# An Antibody Fv at the Helical Face of a DUF1707 Protein

The target is a DUF1707 domain-containing protein from Actinomycetes, or possibly one domain of it: MTDEEKQAAIEAAQRVVDEVSSYQYSAEDDTIAQQLDEGLAKAQVSLSDDERTRILAEIDGMKDEQSSAPQVRSASPVG

The starting binder is an antibody Fv of 226 residues: VH: QVQLVQSGAEVKKPGASVKVSCKASGYSFRTSFMHWVRQAPGQGLEWMGYILLLLNFKKYNEKFKGKATMTSDTSASTAYMELSSLRSDDTAVYYCARENKETYSMDYWGQGTTVTVSS VL: DIVMTQSPSTLSASVGDRVTITCKASQSIINKLAWYQQKPGKAPKLLISDASSLQSGVPSRFSGSGSGTEFTLTISSLQPDDFATYFCQQNKIAPLTFGQGTKLEIK

In silico complex, binder last:
Amino acid sequence: MTDEEKQAAIEAAQRVVDEVSSYQYSAEDDTIAQQLDEGLAKAQVSLSDDERTRILAEIDGMKDEQSSAPQVRSASPVG
Amino acid sequence: QVQLVQSGAEVKKPGASVKVSCKASGYSFRTSFMHWVRQAPGQGLEWMGYILLLLNFKKYNEKFKGKATMTSDTSASTAYMELSSLRSDDTAVYYCARENKETYSMDYWGQGTTVTVSS
Amino acid sequence: DIVMTQSPSTLSASVGDRVTITCKASQSIINKLAWYQQKPGKAPKLLISDASSLQSGVPSRFSGSGSGTEFTLTISSLQPDDFATYFCQQNKIAPLTFGQGTKLEIK
Repeated sequence: MTDEEKQAAIEAAQRVVDEVSSYQYSAEDDTIAQQLDEGLAKAQVSLSDDERTRILAEIDGMKDEQSSAPQVRSASPVG
Repeated sequence: QVQLVQSGAEVKKPGASVKVSCKASGYSFRTSFMHWVRQAPGQGLEWMGYILLLLNFKKYNEKFKGKATMTSDTSASTAYMELSSLRSDDTAVYYCARENKETYSMDYWGQGTTVTVSS
Repeated sequence: DIVMTQSPSTLSASVGDRVTITCKASQSIINKLAWYQQKPGKAPKLLISDASSLQSGVPSRFSGSGSGTEFTLTISSLQPDDFATYFCQQNKIAPLTFGQGTKLEIK
């Protein structure tokens, strides 16, 4: 996996996280993980287990619509 | 320096298709998002979608799904937008624009391509 | 979709005036707002990103402020080169949306 592929995967995953974070207030907490996994699959990218866990915890801790979405630090293309 | 140079003006009849090109230089095209924005005569700006070619990752404004198809040729540093089944209300200037990776704002724009659809 | 509403739609002003253009978002976009300037026959030009960050090469008489749902673009002392149409644009979530524009004209 080249540095360019890693960079592109991070950008795509960030778009998915942004979208999932924007809908959190209308969804139950137990469906957020499903929404994230479905979005990542559509984008053909993946997160490590640790990164996914951190992002889900940060989404769960968001207080309102004005909260910033979690920042993706690493991601990989689904090969 | 960053440059986006678009293909020239097009005149088409209803029902035809058109493919607008946007050639990028001076930056890492393959890992950057490219946006397409249209502006009908005397109107404001409408976001059509973005593409990140290296991963074939695209998002369209729902208004343009089925109308617009975004592609690119990374070896030529060129993005394309094809409009199908043209109608008179597709008459507009079509812009490509680079997304800044830090702010997500469109910091460099092509000069625009005028597409005119008339019978 | 996040609706961006600009006011006023048209603004008449004289060289040297202080002008303010307002942009309202239908829901919070935090600070994910950009301002663009467009002159007739030309592509838009980015002025401000993240609500208040001035782009390199943009004169310091331009400033942006606001967060959440209300934002302003201010030109502190209007110059002849500033007569143009101004657009705000949110980039928090797709579809990305622009305000309808504010045409700044010579009084």

The site centres on a target helix that presents acidic E4, E5, E11, D18 and E19, small A8, A9 and A12, and basic R15. VH initially covers this helix and reaches target A43 and P77, while VL meets a target loop at E65 and Q66.

Numbering runs sequentially along each chain, without an antibody scheme. Binder residues are marked VH or VL, and unmarked residues belong to the target. Each variant is made from and compared with the baseline, the best design so far. Every structure and binding outcome here comes from computation rather than experiment.

## Aromatic rings around target R15

VH F33→D places a carboxylate in CDR-H1, where the phenylalanine rests against E11 and R15. Due to this mutation, the predicted interaction is severely undermined. The variant has no reliable binding geometry, so the cause can only be inferred: aspartate gives up the ring's broad surface and brings negative charge near E11, which may outweigh any attraction to R15.

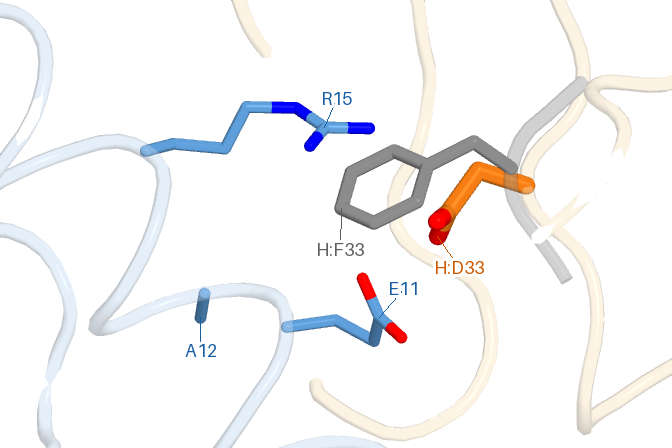
VH F33→D is overlaid on the baseline pose beside target E11, A12 and R15, with the old side chain gray, the new one orange and target residues blue. In every panel, a dashed line is a polar contact in that particular model; the text counts only contacts that most of the models share.

VH F57→Q + VL S28→T alters a CDR-H2 ring lying on A12, R15 and A43, and a CDR-L1 serine touching Q66. The modelled grip of this variant on the target loosens. Its placement is uncertain. Polar glutamine plausibly covers the alanines less well than phenylalanine does, but the effects of the two mutations cannot be separated.

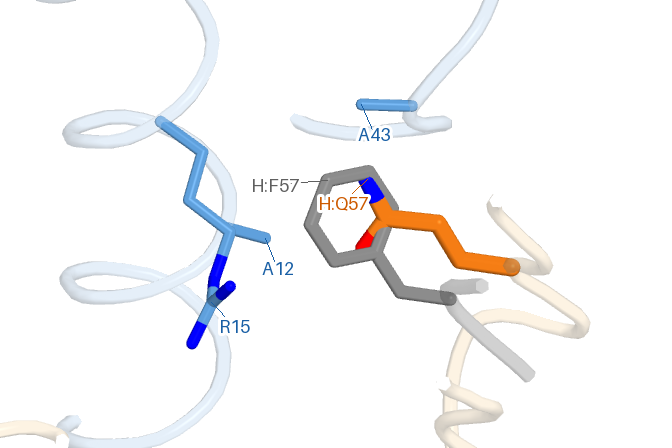
VH F57→Q is shown with target A12, R15 and A43.

## CDR-H2 at the start of the helix

VH L54→K puts a positive charge in place of a leucine that contacts E4, E5 and A8. Carrying this mutation, the computed complex appears far less stable than the baseline. No dependable arrangement emerges. Despite the nearby glutamates, the position probably needs nonpolar bulk, which a slender, charged lysine supplies poorly.

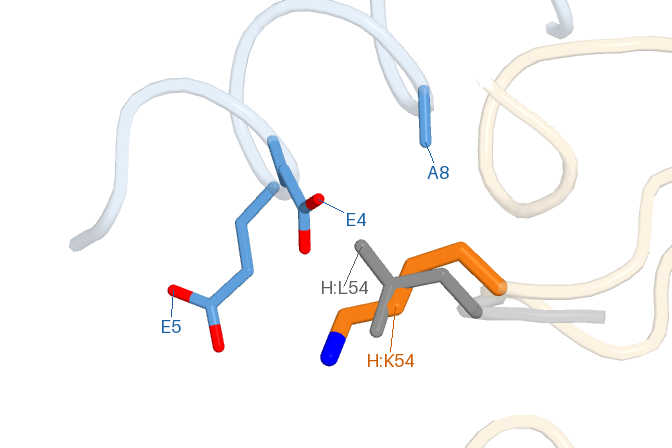
VH L54→K is shown with target E4, E5 and A8.

VH L54→Y exchanges the same leucine, against E4, E5 and A8, for an aromatic ring. This variant is predicted to bind more tightly than the baseline, and takes its place. The tyrosine lies against E5 and P77, and its neighbours adjust. VH S28 gains a hydrogen bond to E4, VH R30 moves its salt bridge from E4 to E5, and VH T31 reaches E5, while VH L55 leaves A8 and A9. The gain may come both from a ring spanning helix and loop and from this reseating.

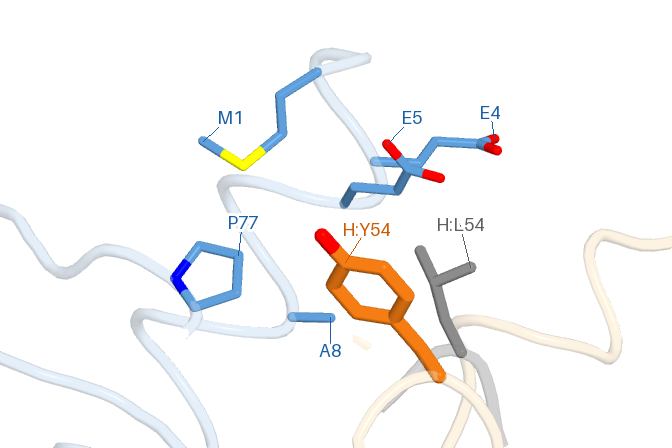
VH L54→Y is shown with target M1, E4, E5, A8 and P77.

## CDR-H3 at the middle of the helix

VH Y104→R replaces a tyrosine that leans on E11. Due to this mutation, the predicted interaction is reinforced, and the arginine joins VH Y54 in the baseline. It forms salt bridges with E11 and D18 and lies along R15. These acids flank R15 on one helical face, so pairing with them probably more than repays the cost of bringing positive charges together.

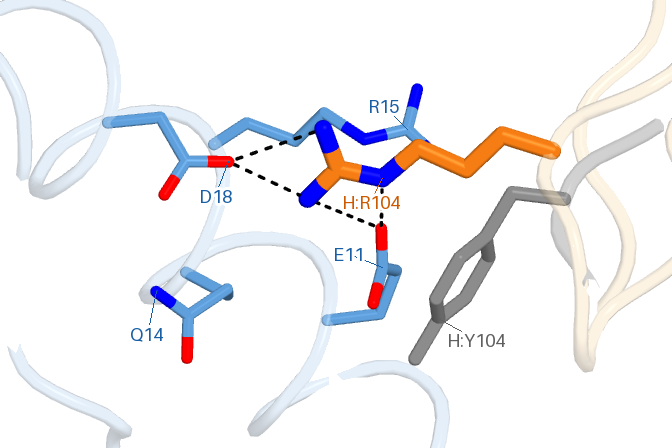
VH Y104→R is shown with target E11, Q14, R15 and D18.

## CDR-H1 and CDR-H2 along the helix

VH L55→V shortens a leucine that contacts V45 and P77 and makes a backbone hydrogen bond to Q44. The modelled grip of this variant loosens sharply. Valine only grazes A8 and A12. VH Y54 also loses P77, VH T31 loses E5, and VH R30 returns from E5 to E4. Leucine's reach seems to help seat the surrounding loops.

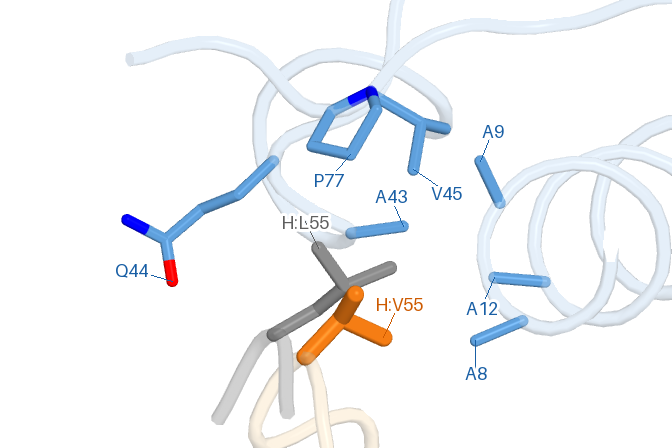
VH L55→V is shown with target A8, A9, A12, A43, Q44, V45 and P77.

VH T31→A trims a CDR-H1 threonine nestled against E4 and E5. Carrying this mutation, the computed complex appears much less stable than the baseline. Alanine just brushes E4, and both VH Y54 and VH L55 lose P77, the latter now meeting A8. The threonine may be a spacer whose volume positions the adjacent loop.

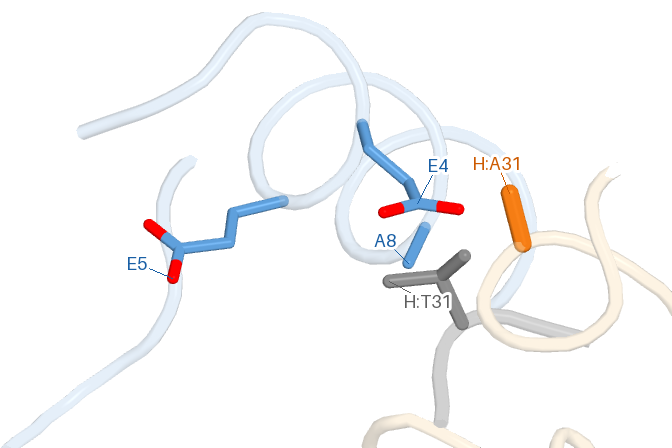
VH T31→A is shown with target E4, E5 and A8.

VH T31→H + VH L52→I enlarges that threonine beside E4 and E5 and reshapes a leucine resting on A8. This variant is predicted to bind far less tightly than the baseline. It cannot be placed with confidence. Either the imidazole or isoleucine's branch near the backbone could crowd the helix, and neither can be singled out.

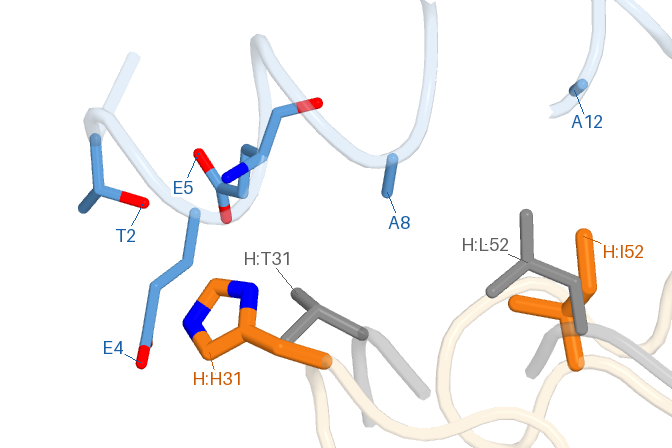
VH T31→H + VH L52→I is overlaid on the baseline pose beside target T2, E4, E5, A8 and A12.

VH K58→I changes a CDR-H2 lysine with no lasting target contact. With this mutation, the predicted interaction is essentially undisturbed, and the baseline keeps lysine. Isoleucine likewise fails to engage the target, which probably explains the tolerance, although neighbouring VH F57 loses contact with R15.

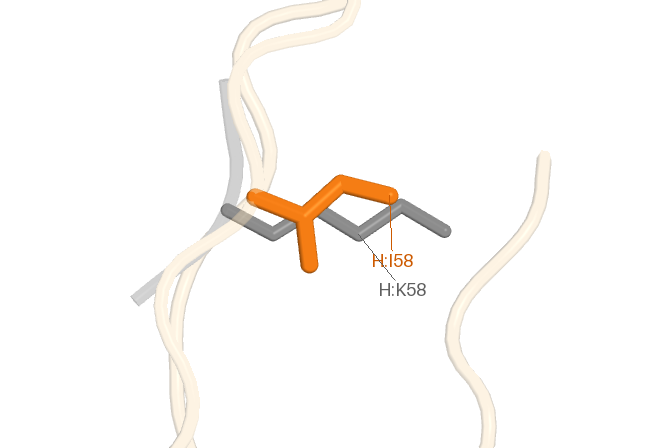
VH K58→I is shown with no target residue near enough to draw.

VH T31→V swaps a hydroxyl for a methyl on the threonine touching E4 and E5. The modelled grip neither tightens nor loosens appreciably, and threonine stays. Valine meets the same glutamates. Set beside the alanine result, this suggests that a compact, branched shape matters more here than the hydroxyl.

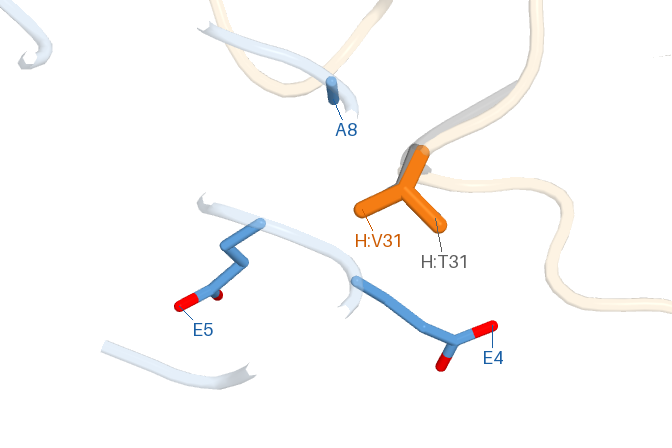
VH T31→V is shown with target E4, E5 and A8.

## CDR-L1 and the target loop

VL I30→Y puts a ring in place of an isoleucine touching S68. Carrying this mutation, the computed complex appears about as stable as the baseline, which is retained. Tyrosine hydrogen-bonds to the backbone of E65 and S67 and lies against Q66 and S67. Meanwhile VH F57 loses R15 and VL I93 loses D18, so losses on the helix may offset gains on the loop.

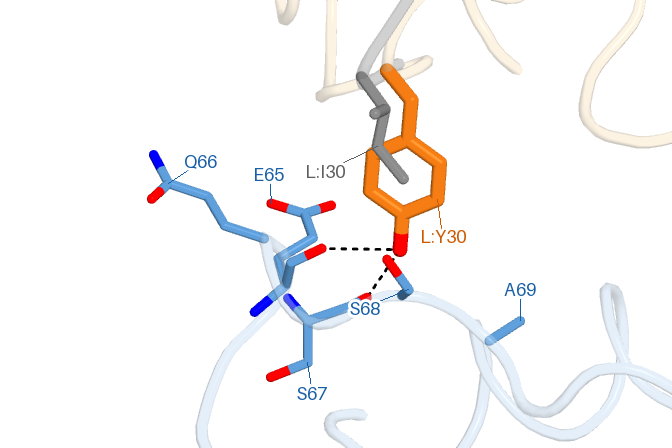
VL I30→Y is shown with target E65, Q66, S67, S68 and A69.

## The charged stretch from target E11 to E19

VH R104→W replaces the arginine that bridges E11 and D18 alongside R15. Due to this mutation, the predicted interaction is undermined. Tryptophan covers Q14 and R15, while VH K101 gains contact with E11 and VH F33 loses it. A broad neutral ring apparently cannot make up for the missing salt bridges, even though it removes the like charge beside R15.

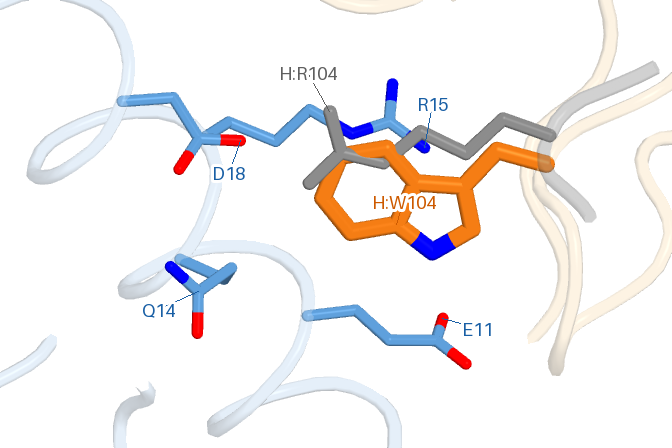
VH R104→W is shown with target E11, Q14, R15 and D18.

VH E99→H changes a CDR-H3 glutamate that pairs with R15 but also sits near the like-charged E11. The modelled grip of this variant loosens greatly, and no trustworthy geometry results. Histidine, mostly neutral, cannot replace the salt bridge, whose value probably exceeds any repulsion from E11.

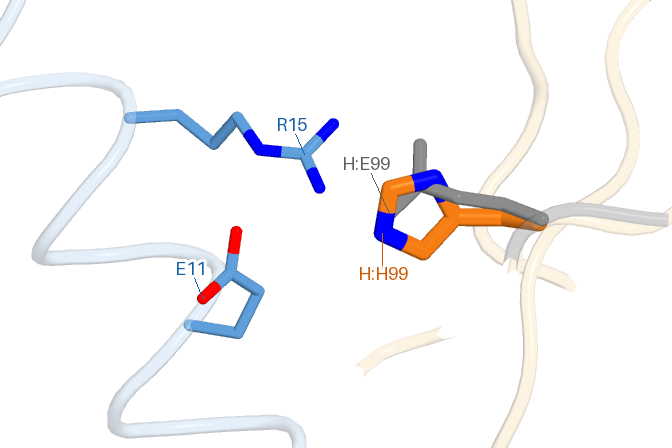
VH E99→H is overlaid on the baseline pose beside target E11 and R15.

VH R104→Y + VL I30→S reverts the arginine paired with E11 and D18 and shrinks the isoleucine on S68. Carrying both, the computed complex appears less stable than the baseline. Tyrosine touches and hydrogen-bonds to E11 but leaves D18 unpaired. Serine finds no consistent partner, and VL I93 loses D18 and E19. The earlier comparison of tyrosine and arginine implicates the lost salt bridges, though serine may contribute.

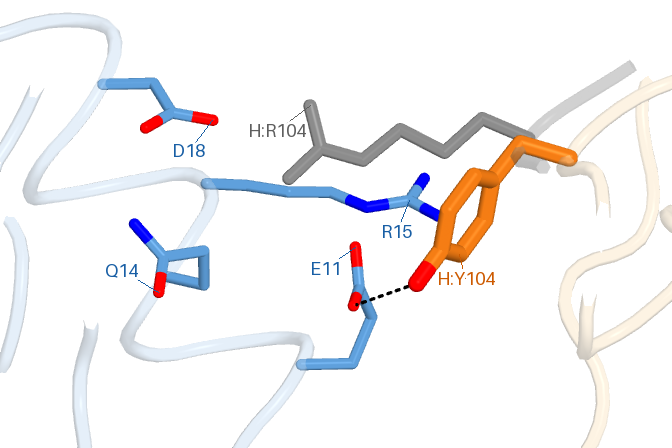
VH R104→Y is shown with target E11, Q14, R15 and D18.

VL I93→V shortens a CDR-L3 isoleucine lying across D18 and E19. This variant is expected to bind about as tightly as the baseline and is not carried forward. Valine keeps D18 but gives up E19, and VL S28 slips off Q66. Those contacts seem to contribute little.

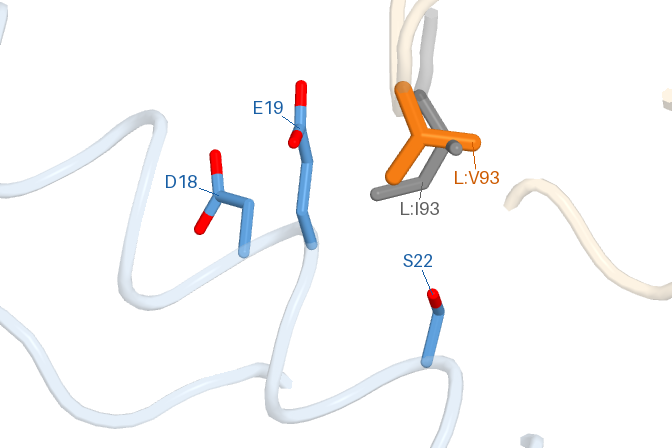
VL I93→V is shown with target D18, E19 and S22.

VH Y50→W + VH L53→P enlarges a CDR-H2 ring resting on R15 and replaces a leucine with no persistent target contact. Due to this pair, the predicted interaction is reinforced, and both mutations enter the baseline. Tryptophan still rests on R15 and proline has no steady partner, so the contacts do not explain the gain. Broader cover of R15 or a stiffer loop is plausible, but neither mutation is tested alone.

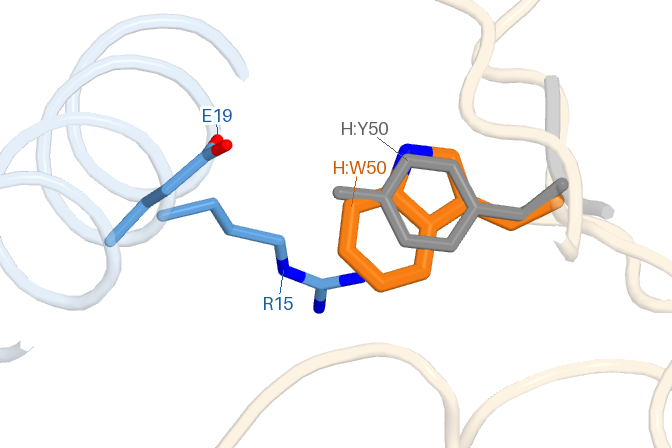
VH Y50→W is shown with target R15 and E19.

## The whole interface

The best design overall carries VH Y50→W + VH L53→P + VH L54→Y + VH Y104→R, with VL unchanged. It is predicted to bind far better than the start, and its interface is modelled with confidence.

Its sequence is: VH: QVQLVQSGAEVKKPGASVKVSCKASGYSFRTSFMHWVRQAPGQGLEWMGWILPYLNFKKYNEKFKGKATMTSDTSASTAYMELSSLRSDDTAVYYCARENKETRSMDYWGQGTTVTVSS VL: DIVMTQSPSTLSASVGDRVTITCKASQSIINKLAWYQQKPGKAPKLLISDASSLQSGVPSRFSGSGSGTEFTLTISSLQPDDFATYFCQQNKIAPLTFGQGTKLEIK

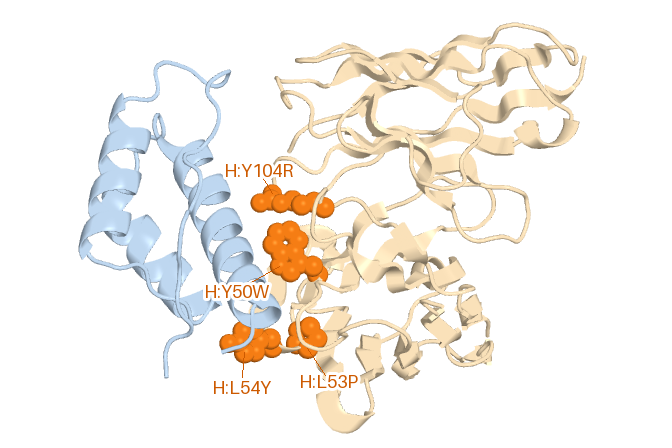
The whole complex shows the target in pale blue and the binder in pale orange, with side chains that differ from the start as orange spheres.

The predictions favor a binder that surrounds target R15 with aromatic rings and matched charges. VH F33, VH W50 and VH F57 supply the rings, with the tryptophan supported only in company with VH P53. An acid at VH 99 pairs with R15, and arginine at VH 104 spans E11 and D18, outperforming tyrosine and tryptophan.

Toward the start of the helix, they favor shape: tyrosine at VH 54, the reach of leucine at VH 55, and a small branched threonine or valine at VH 31. VH 58, VL 30 and VL 93 each tolerate the single mutation tried, without predicted gain.

The changes to avoid are shortening VH 31 or VH 55, giving up the salt bridges of VH 99 or VH 104, and putting aspartate at VH 33 or lysine at VH 54. Even on this acidic surface, the predictions reward added positive charge only at a position where it can pair without disrupting the packing around it.